# Minibinder variants against a glycoside hydrolase family 19 protein

The target is a glycoside hydrolase family 19 catalytic domain-containing protein.

Target sequence: MPITEQQLLQILPNARPVAGIFVPALNRAMLRWKIDSRLRIAAFRAQVGHESGQLRNLVESLNYRADRIRQVGQASPAGSRWRSLVPRADELGGKPERLGNAVYGGRMGNGPESSGDGWRFRGRGLIQLTGRDNYRAAGQALGLPLLEQPELLEQPEHAAQSAAWWWSQRGLNELADSGRIQDIGSIINTGKPGRVPHGAAERKALYDLAVKVLS

Starting binder sequence: DLRTRVKRSVDENGNRIFLIAILDENGEPVLTLELDQSKKTGEYEAERLNLFGADRQDVKEYAEHYGKIVQ

Modelled complex:
């Protein structure tokens, strides 16, 4: 069943600035990917709301100051990618494109740091799709030229479609039918069921609220 | 200097869960992770690393590193 803007805002009040654009986009995406029962819709909306900062975070910022890069690297173990960035903090600070290429280069099907792929295929959409391989897969599924135009995922229609497609690909509708909300959060967080997801209490509270609002 | 805060709990299977936050001087998180310790094996696995750019290999490295700290 389609959701209304009022129902969206009862679940995700901080989505107010974008709700008018996202309600129709989400309704179309949920219909296409069979997120069409009250339990499926409640689960999807709770998880996506949590992951996207209530629909407001569509593009990874990468705007770190040099001191923050040092802090993250210092908190990171020896040999890790982020620890290796500590000597480069002054080079990378305030340079989001350079940071993205340094962090994501050579990962998820990206070319090396020098290719620019890390910035180009940075996190986008309601589920923060990241990396060249993932953009290719989403583009094939959605019929969009995402390798040539990755910024298309910043559009609400495509952000909603990529999230619903990703949800469908992971079999999360079936988990929603069984009330397995913690397993859904676990898969989103870790790729595996049976774990306690980050933000588990918030995800559960959003789900309980969504079930009530959609009833 | 960074400070480490750990919150401990147990899941439904008896595995220990550690919510770890690394904080700056102002108390703002620099990174957070959730670390599970298997009841059966005592081994650590990180479930989520709230860190820009992390992948599965990074999660394993962070779990090994912080697993020593929560002992």
């Amino acid at each position: 069943m389609p959701i209304t803007e009022q129902q969206l805002l009862q679940i995700l009040p901080n989505a107010r600035p974008v709700a008018g654009i996202f309600v129709p986009a989400l309704n179309r995406a949920m219909l296409r990917w069979k997120i069409d029962s009250r339990l499926r819709i409640a689960a999807f909306r709770a998880q996506v709301g949590h992951e996207s900062g209530q629909l407001r975070n569509l593009v990874e910022s990468l705007n770190y100051r040099a001191d923050r890069i040092r802090q993250v690297g210092q908190a990171s173990p020896a040999g890790s990618r982020w620890r290796s960035l500590v000597p480069r903090a002054d080079e990378l600070g305030g340079k989001p494109e350079r940071l993205g290429n340094a962090v994501y280069g050579g990962r998820m099907g990206n070319g090396p740091e020098s290719s620019g792929d890390g910035w180009r295929f940075r996190g986008r959409g309601l589920i923060q799709l990241t990396g060249r391989d993932n953009y290719r897969a989403a583009g094939q599924a959605l019929g969009l030229p995402l390798l040539e135009q990755p910024e298309l995922l910043e559009q609400p229609e495509h952000a909603a479609q990529s999230a619903a497609w990703w949800w469908s690909q992971r079999g999360l509708n079936e988990l929603a039918d069984s009330g397995r909300i913690q397993d859904i959060g676990s898969i989103i967080n870790t790729g595996k069921p049976g774990r306690v997801p980050h933000g588990a209490a918030e995800r559960k509270a959003l789900y309980d609220l969504a079930v009530k609002v959609l009833s | 200097d960074l400070r480490t805060r750990v919150k401990r709990s147990v899941d439904e299977n008896g595995n220990r869960i550690f919510l770890i936050a690394i904080l700056d001087e102002n108390g703002e998180p620099v990174l957070t992770l959730e670390l599970d310790q298997s009841k059966k094996t005592g081994e650590y696995e990180a479930e989520r690393l709230n860190l820009f750019g992390a992948d599965r290999q990074d999660v394993k490295e962070y779990a090994e590193h912080y697993g020593k700290i929560v002992q």

All structures and outcomes below are computed predictions, and binding has not been measured.

## 1. E34R

E34R is predicted to be helpful, and this variant becomes the current lead. On binder strand 3, E34 only grazes target V196 and P197, whereas R34 lies against target R195 and V196. The longer side chain probably adds enough packing to offset placing two positive charges close together.

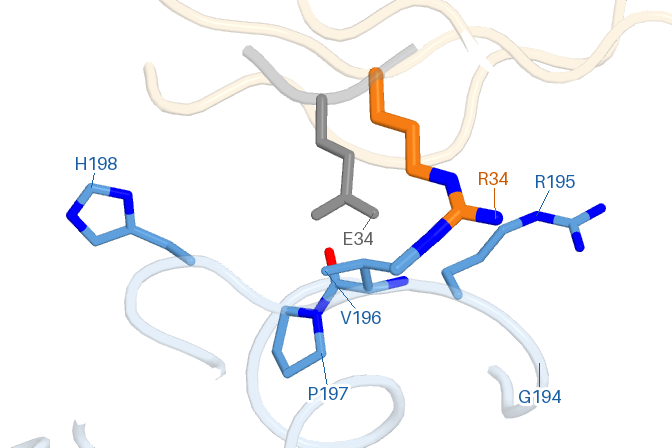
E34R beside target R195, V196 and P197, with the old side chain gray, the new one orange and target residues blue. The close-ups each come from a single predicted structure, whose polar contacts are dashed; the discussion ignores those that don't recur across predictions.

## 2. L2K/N50K

Predicted affinity falls sharply with L2K/N50K. In the current lead, binder L2 rests on target Q71 and A75, while binder N50, in another loop, has no consistent partner. The variant cannot be placed reliably on the target. Replacing a hydrophobic contact with a charge may be costly, but either lysine could be responsible.

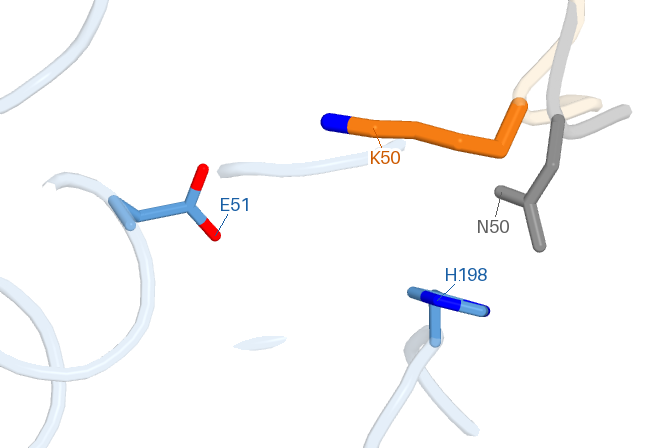
N50K near target E51 and H198, with the variant superimposed on the current lead's pose.

## 3. R48S/R56E

R48S/R56E raises predicted affinity, and both mutations are carried forward. Binder loop residue R48 contacts target H198 and hydrogen-bonds to target N189; serine keeps only the H198 contact. On binder helix 1, R56 has no regular partner, and E56 just brushes target T190 and G191.

Elsewhere, hydrogen bonds form to target R195 and R81, and a salt bridge to target R68 is lost. Removing two arginines may suit this positively charged surface, although their contributions cannot be separated.

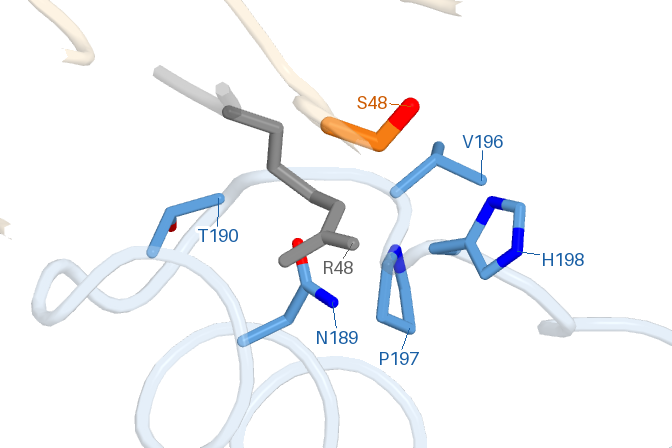
R48S with target N189, V196 and H198.

## 4. S48T/Y62L

S48T/Y62L is predicted to be very harmful and yields no dependable binding pose. In the current lead, binder S48 touches target H198, while Y62 on the binder helix covers target S76 and P77 and hydrogen-bonds to S76. Leucine lacks both the ring and the hydroxyl, and threonine adds a branch next to the backbone. Either could spoil the fit.

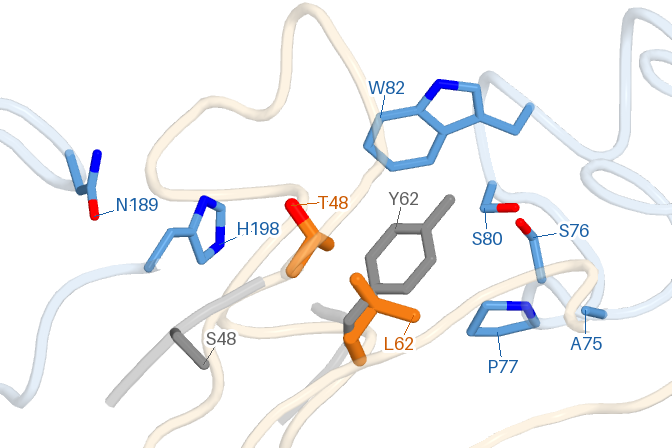
S48T/Y62L with target S76, P77, N189 and H198.

## 5. L31Q/E61F

With L31Q/E61F, predicted affinity falls far below that of the current lead. Before mutation, L31 on binder strand 3 sits against target A75, and binder E61 skims target P77 and S80. The variant's placement is too uncertain to assign new contacts. A polar amide may be a poor partner for the alanine methyl group, but the pair does not isolate that effect.

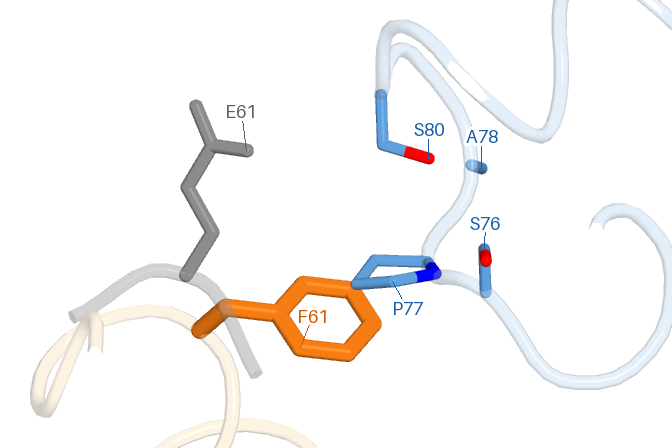
E61F near target P77 and S80, with the variant overlaid on the current lead's pose.

## 6. F52P/V59R

F52P/V59R is predicted to be helpful and becomes the current lead. Binder F52 contacts target E60 and L62, whereas P52 nestles against target L62, Y64 and W82, with a backbone hydrogen bond to W82. Proline packs well against aromatic rings and may also stiffen this loop.

Binder V59 has no lasting contact, but R59 reaches target T190, close to the like charge of target R195. Binder E56 gains a salt bridge to R195, which may ease that repulsion, although two interactions with target R81 disappear. The gain belongs to the pair.

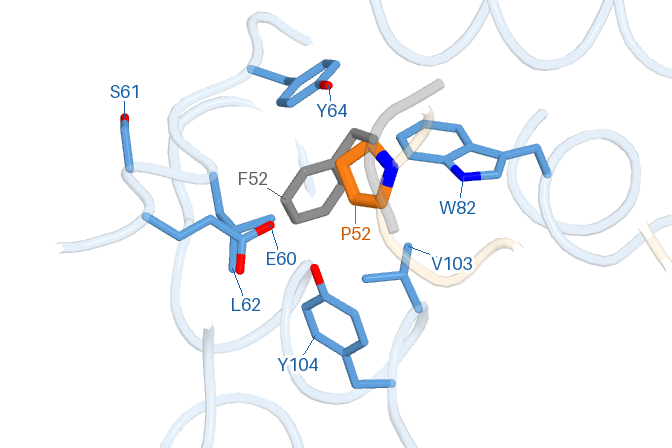
F52P among target E60, L62, Y64 and W82.

## 7. E61F/Y62F

Predicted affinity rises with E61F/Y62F, and both mutations are kept. Where binder E61 hardly reaches the target, F61 spreads across target P77, G79 and S80. Binder F62 still covers target S76 and P77 but gives up the tyrosine's hydrogen bond.

A loop of proline, glycine and serine plausibly offers a good seat for flat rings. Since F61 is accommodated here, L31Q becomes the likelier cause of the loss in variant 5, though the backgrounds differ.

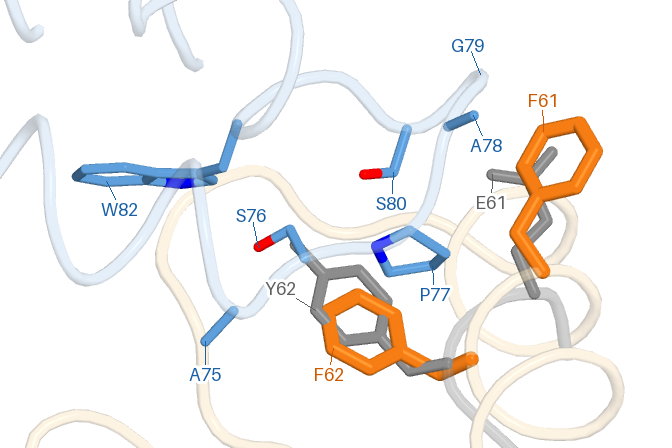
E61F/Y62F beside target S76, P77, G79 and S80.

## 8. G53Y/F62L

G53Y/F62L is predicted to be strongly harmful. Binder G53 makes a backbone hydrogen bond to target R107; Y53 instead leans on target Y64, V103 and Y104. Leucine at binder position 62 keeps target P77 but trades S76 for W82.

The binder shifts, gaining salt bridges to target K192 and R195 while losing contacts with target R68, Q71 and V72. A bulky replacement for glycine may force this movement, but the leucine could contribute too.

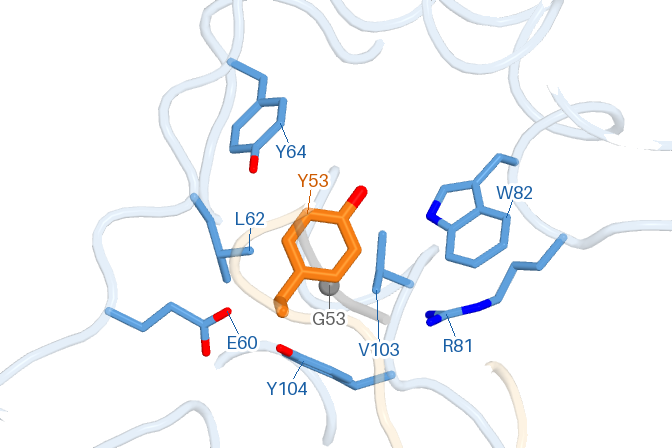
G53Y near target Y64, V103 and Y104, with the old binder superimposed on the new pose.

## 9. P52E

P52E alone causes a steep fall in predicted affinity. Binder P52 fits against target L62 and W82 and hydrogen-bonds to W82 through the backbone, whereas the glutamate variant finds no convincing pose. A carboxylate is probably costly to bury on this hydrophobic patch, particularly with target E60 nearby.

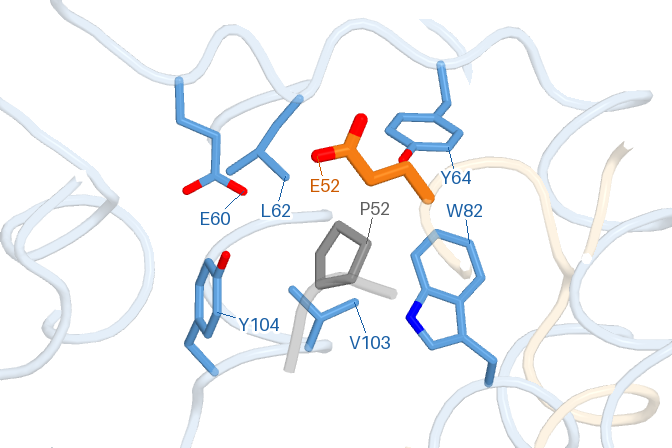
P52E near target E60, L62 and W82, with the variant placed in the current lead's pose.

## 10. F62Y

The reversion F62Y is predicted to be harmless but brings no gain, so the current lead keeps F62. Tyrosine preserves the packing on target S76 and P77, restores the hydrogen bond to S76 and also touches target S80. The ring thus seems to matter more than the hydroxyl, which points to E61F as the main contributor in variant 7.

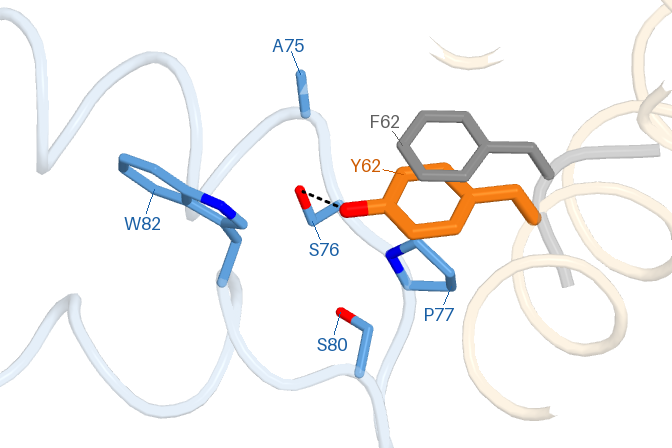
F62Y with target S76, P77 and S80.

## 11. E47D

Predicted affinity holds steady with E47D, which is not adopted. On binder strand 4, both acids lie against target R195 and form a salt bridge with it. The shorter aspartate loses the hydrogen bond to the backbone of target V196, so that bond appears dispensable while the charge pair remains.

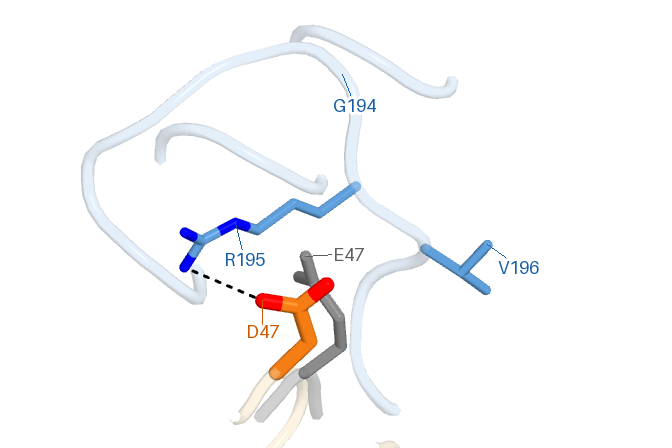
E47D beside target G194, R195 and V196.

## 12. G53I

G53I is predicted to be severely harmful. Binder G53 hydrogen-bonds through its backbone to target R107, and with isoleucine no well-defined complex emerges. Together with variant 8, this suggests that the loop needs the close approach or backbone geometry that glycine allows.

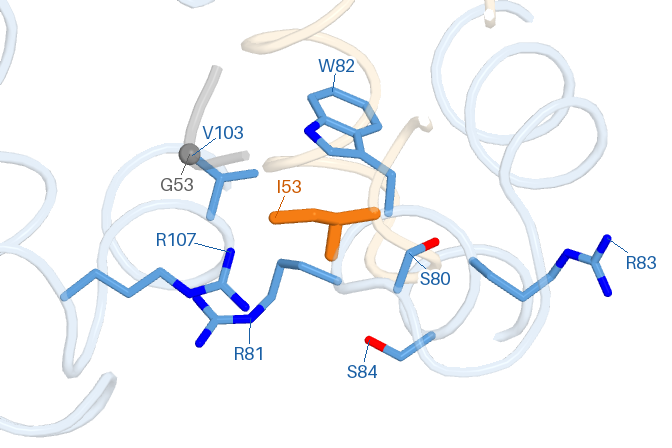
G53I near target W82, V103 and R107, with the variant overlaid on the current lead's pose.

## 13. E56Q

E56Q is predicted to be harmless, without displacing the current lead. The salt bridge from binder E56 to target K192 gives way to a glancing contact. The charge pair apparently adds little, as is common when water competes for both partners.

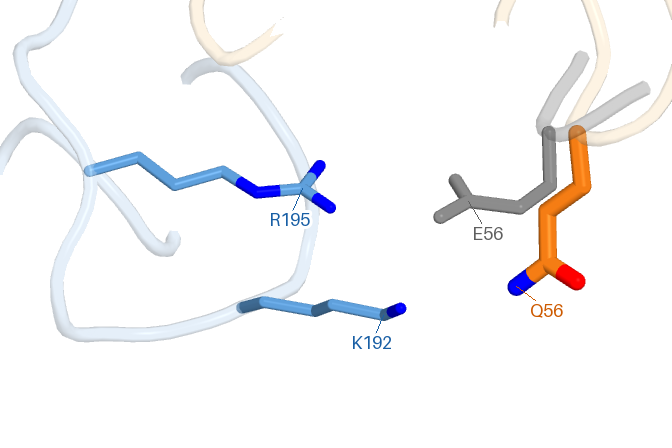
E56Q with target K192 and R195.

## 14. E56W/F62L

Predicted affinity falls a long way with E56W/F62L. Binder W56 loses the salt bridge to target K192 and finds no stable replacement, while binder L62 holds target P77 but releases S76. Variant 13 argues against the lost charge as the cause, although tryptophan's bulk might matter. Leucine at binder position 62 has now accompanied three large losses, implicating the missing ring, albeit always alongside another mutation.

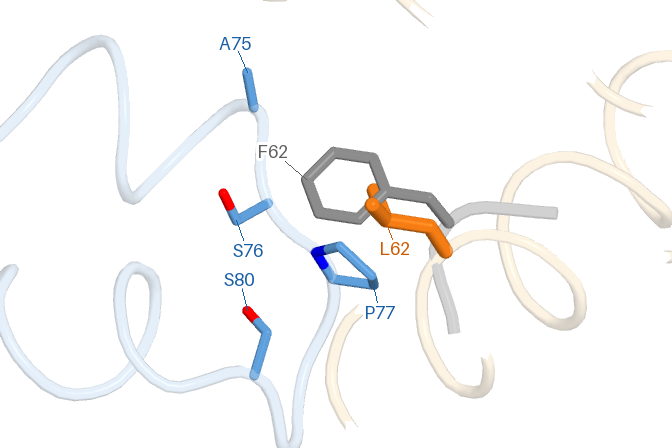
F62L beside target A75, S76, P77 and S80.

## 15. D58E/F61V

D58E/F61V is predicted to be harmful, though less so than the preceding pair. Binder E58 keeps the aspartate's interactions with target S80, R81 and R107 and adds a hydrogen bond to S80. Binder V61 touches target P77 and G79 but, unlike phenylalanine, misses S80. Reduced coverage of the loop is a plausible cause, though the longer acid may carry its own cost.

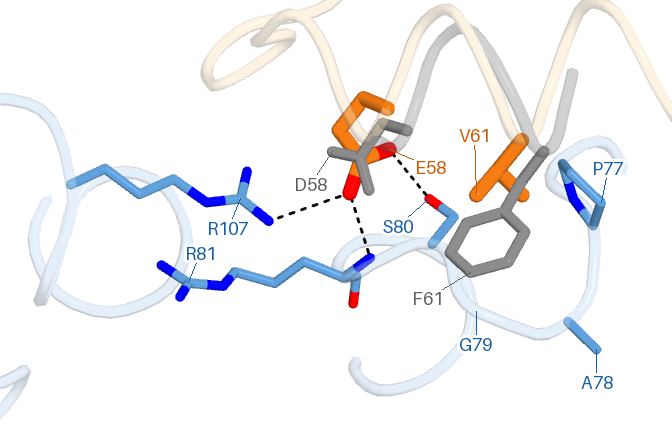
D58E/F61V with target P77, G79, S80, R81 and R107.

## 16. D36K

Predicted affinity rises with D36K, and the mutation is retained. On binder strand 3, D36 has no persistent partner and K36 only grazes target G194, so direct contacts do not explain the gain. The effect may be indirect, as binder E56 and R59 settle against target K192 and T190, respectively.

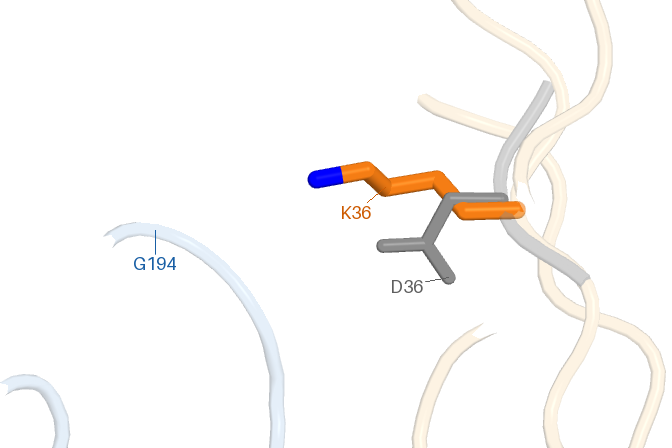
D36K near target G194.

## Final design and what the predictions favor

Variant 16 is the best overall, with predicted affinity far above that of the starting binder and a confidently modelled interface. It carries E34R/D36K/R48S/F52P/R56E/V59R/E61F/Y62F.

Final binder sequence: DLRTRVKRSVDENGNRIFLIAILDENGEPVLTLRLKQSKKTGEYEAESLNLPGADEQDRKFFAEHYGKIVQ

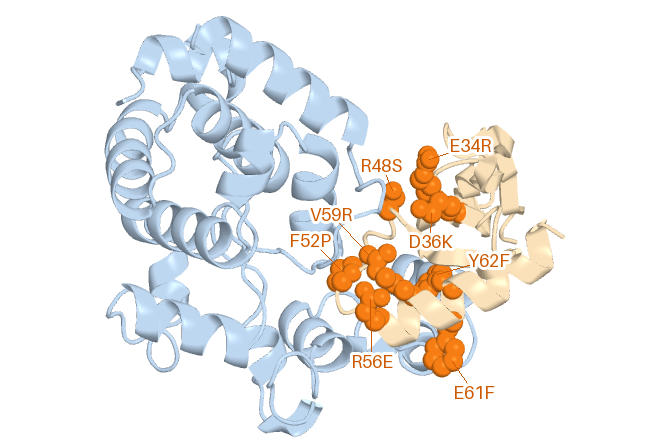
The final complex, with the target pale blue, the binder pale orange and side chains that differ from the start as orange spheres.

The predictions favor aromatic rings on the binder helix against the target loop from S76 to S80: phenylalanine at position 61, and phenylalanine or tyrosine at 62. In the preceding binder loop, they favor proline at 52 against target L62 and W82, and glycine at 53 beside target R107. Hydrophobic binder residues L2, I22, V30, L31 and L51 cover the target helix bearing Q71, V72 and A75, although none is tested alone.

Acidic binder residues meet the target's basic ones, with D55 and D58 at target R107, and E45, E47 and E56 around target K192 and R195. The latter site tolerates a shorter acid at binder position 47 or an amide at 56. Nearby, the predictions prefer long basic side chains to acids at binder positions 34 and 36.

The clearest things to avoid in the binder are an acid at 52 and bulk at 53. On the weaker evidence of paired mutations, the predictions also disfavor aliphatic replacements for the rings at 61 and 62, and polar or charged replacements for L2 and L31.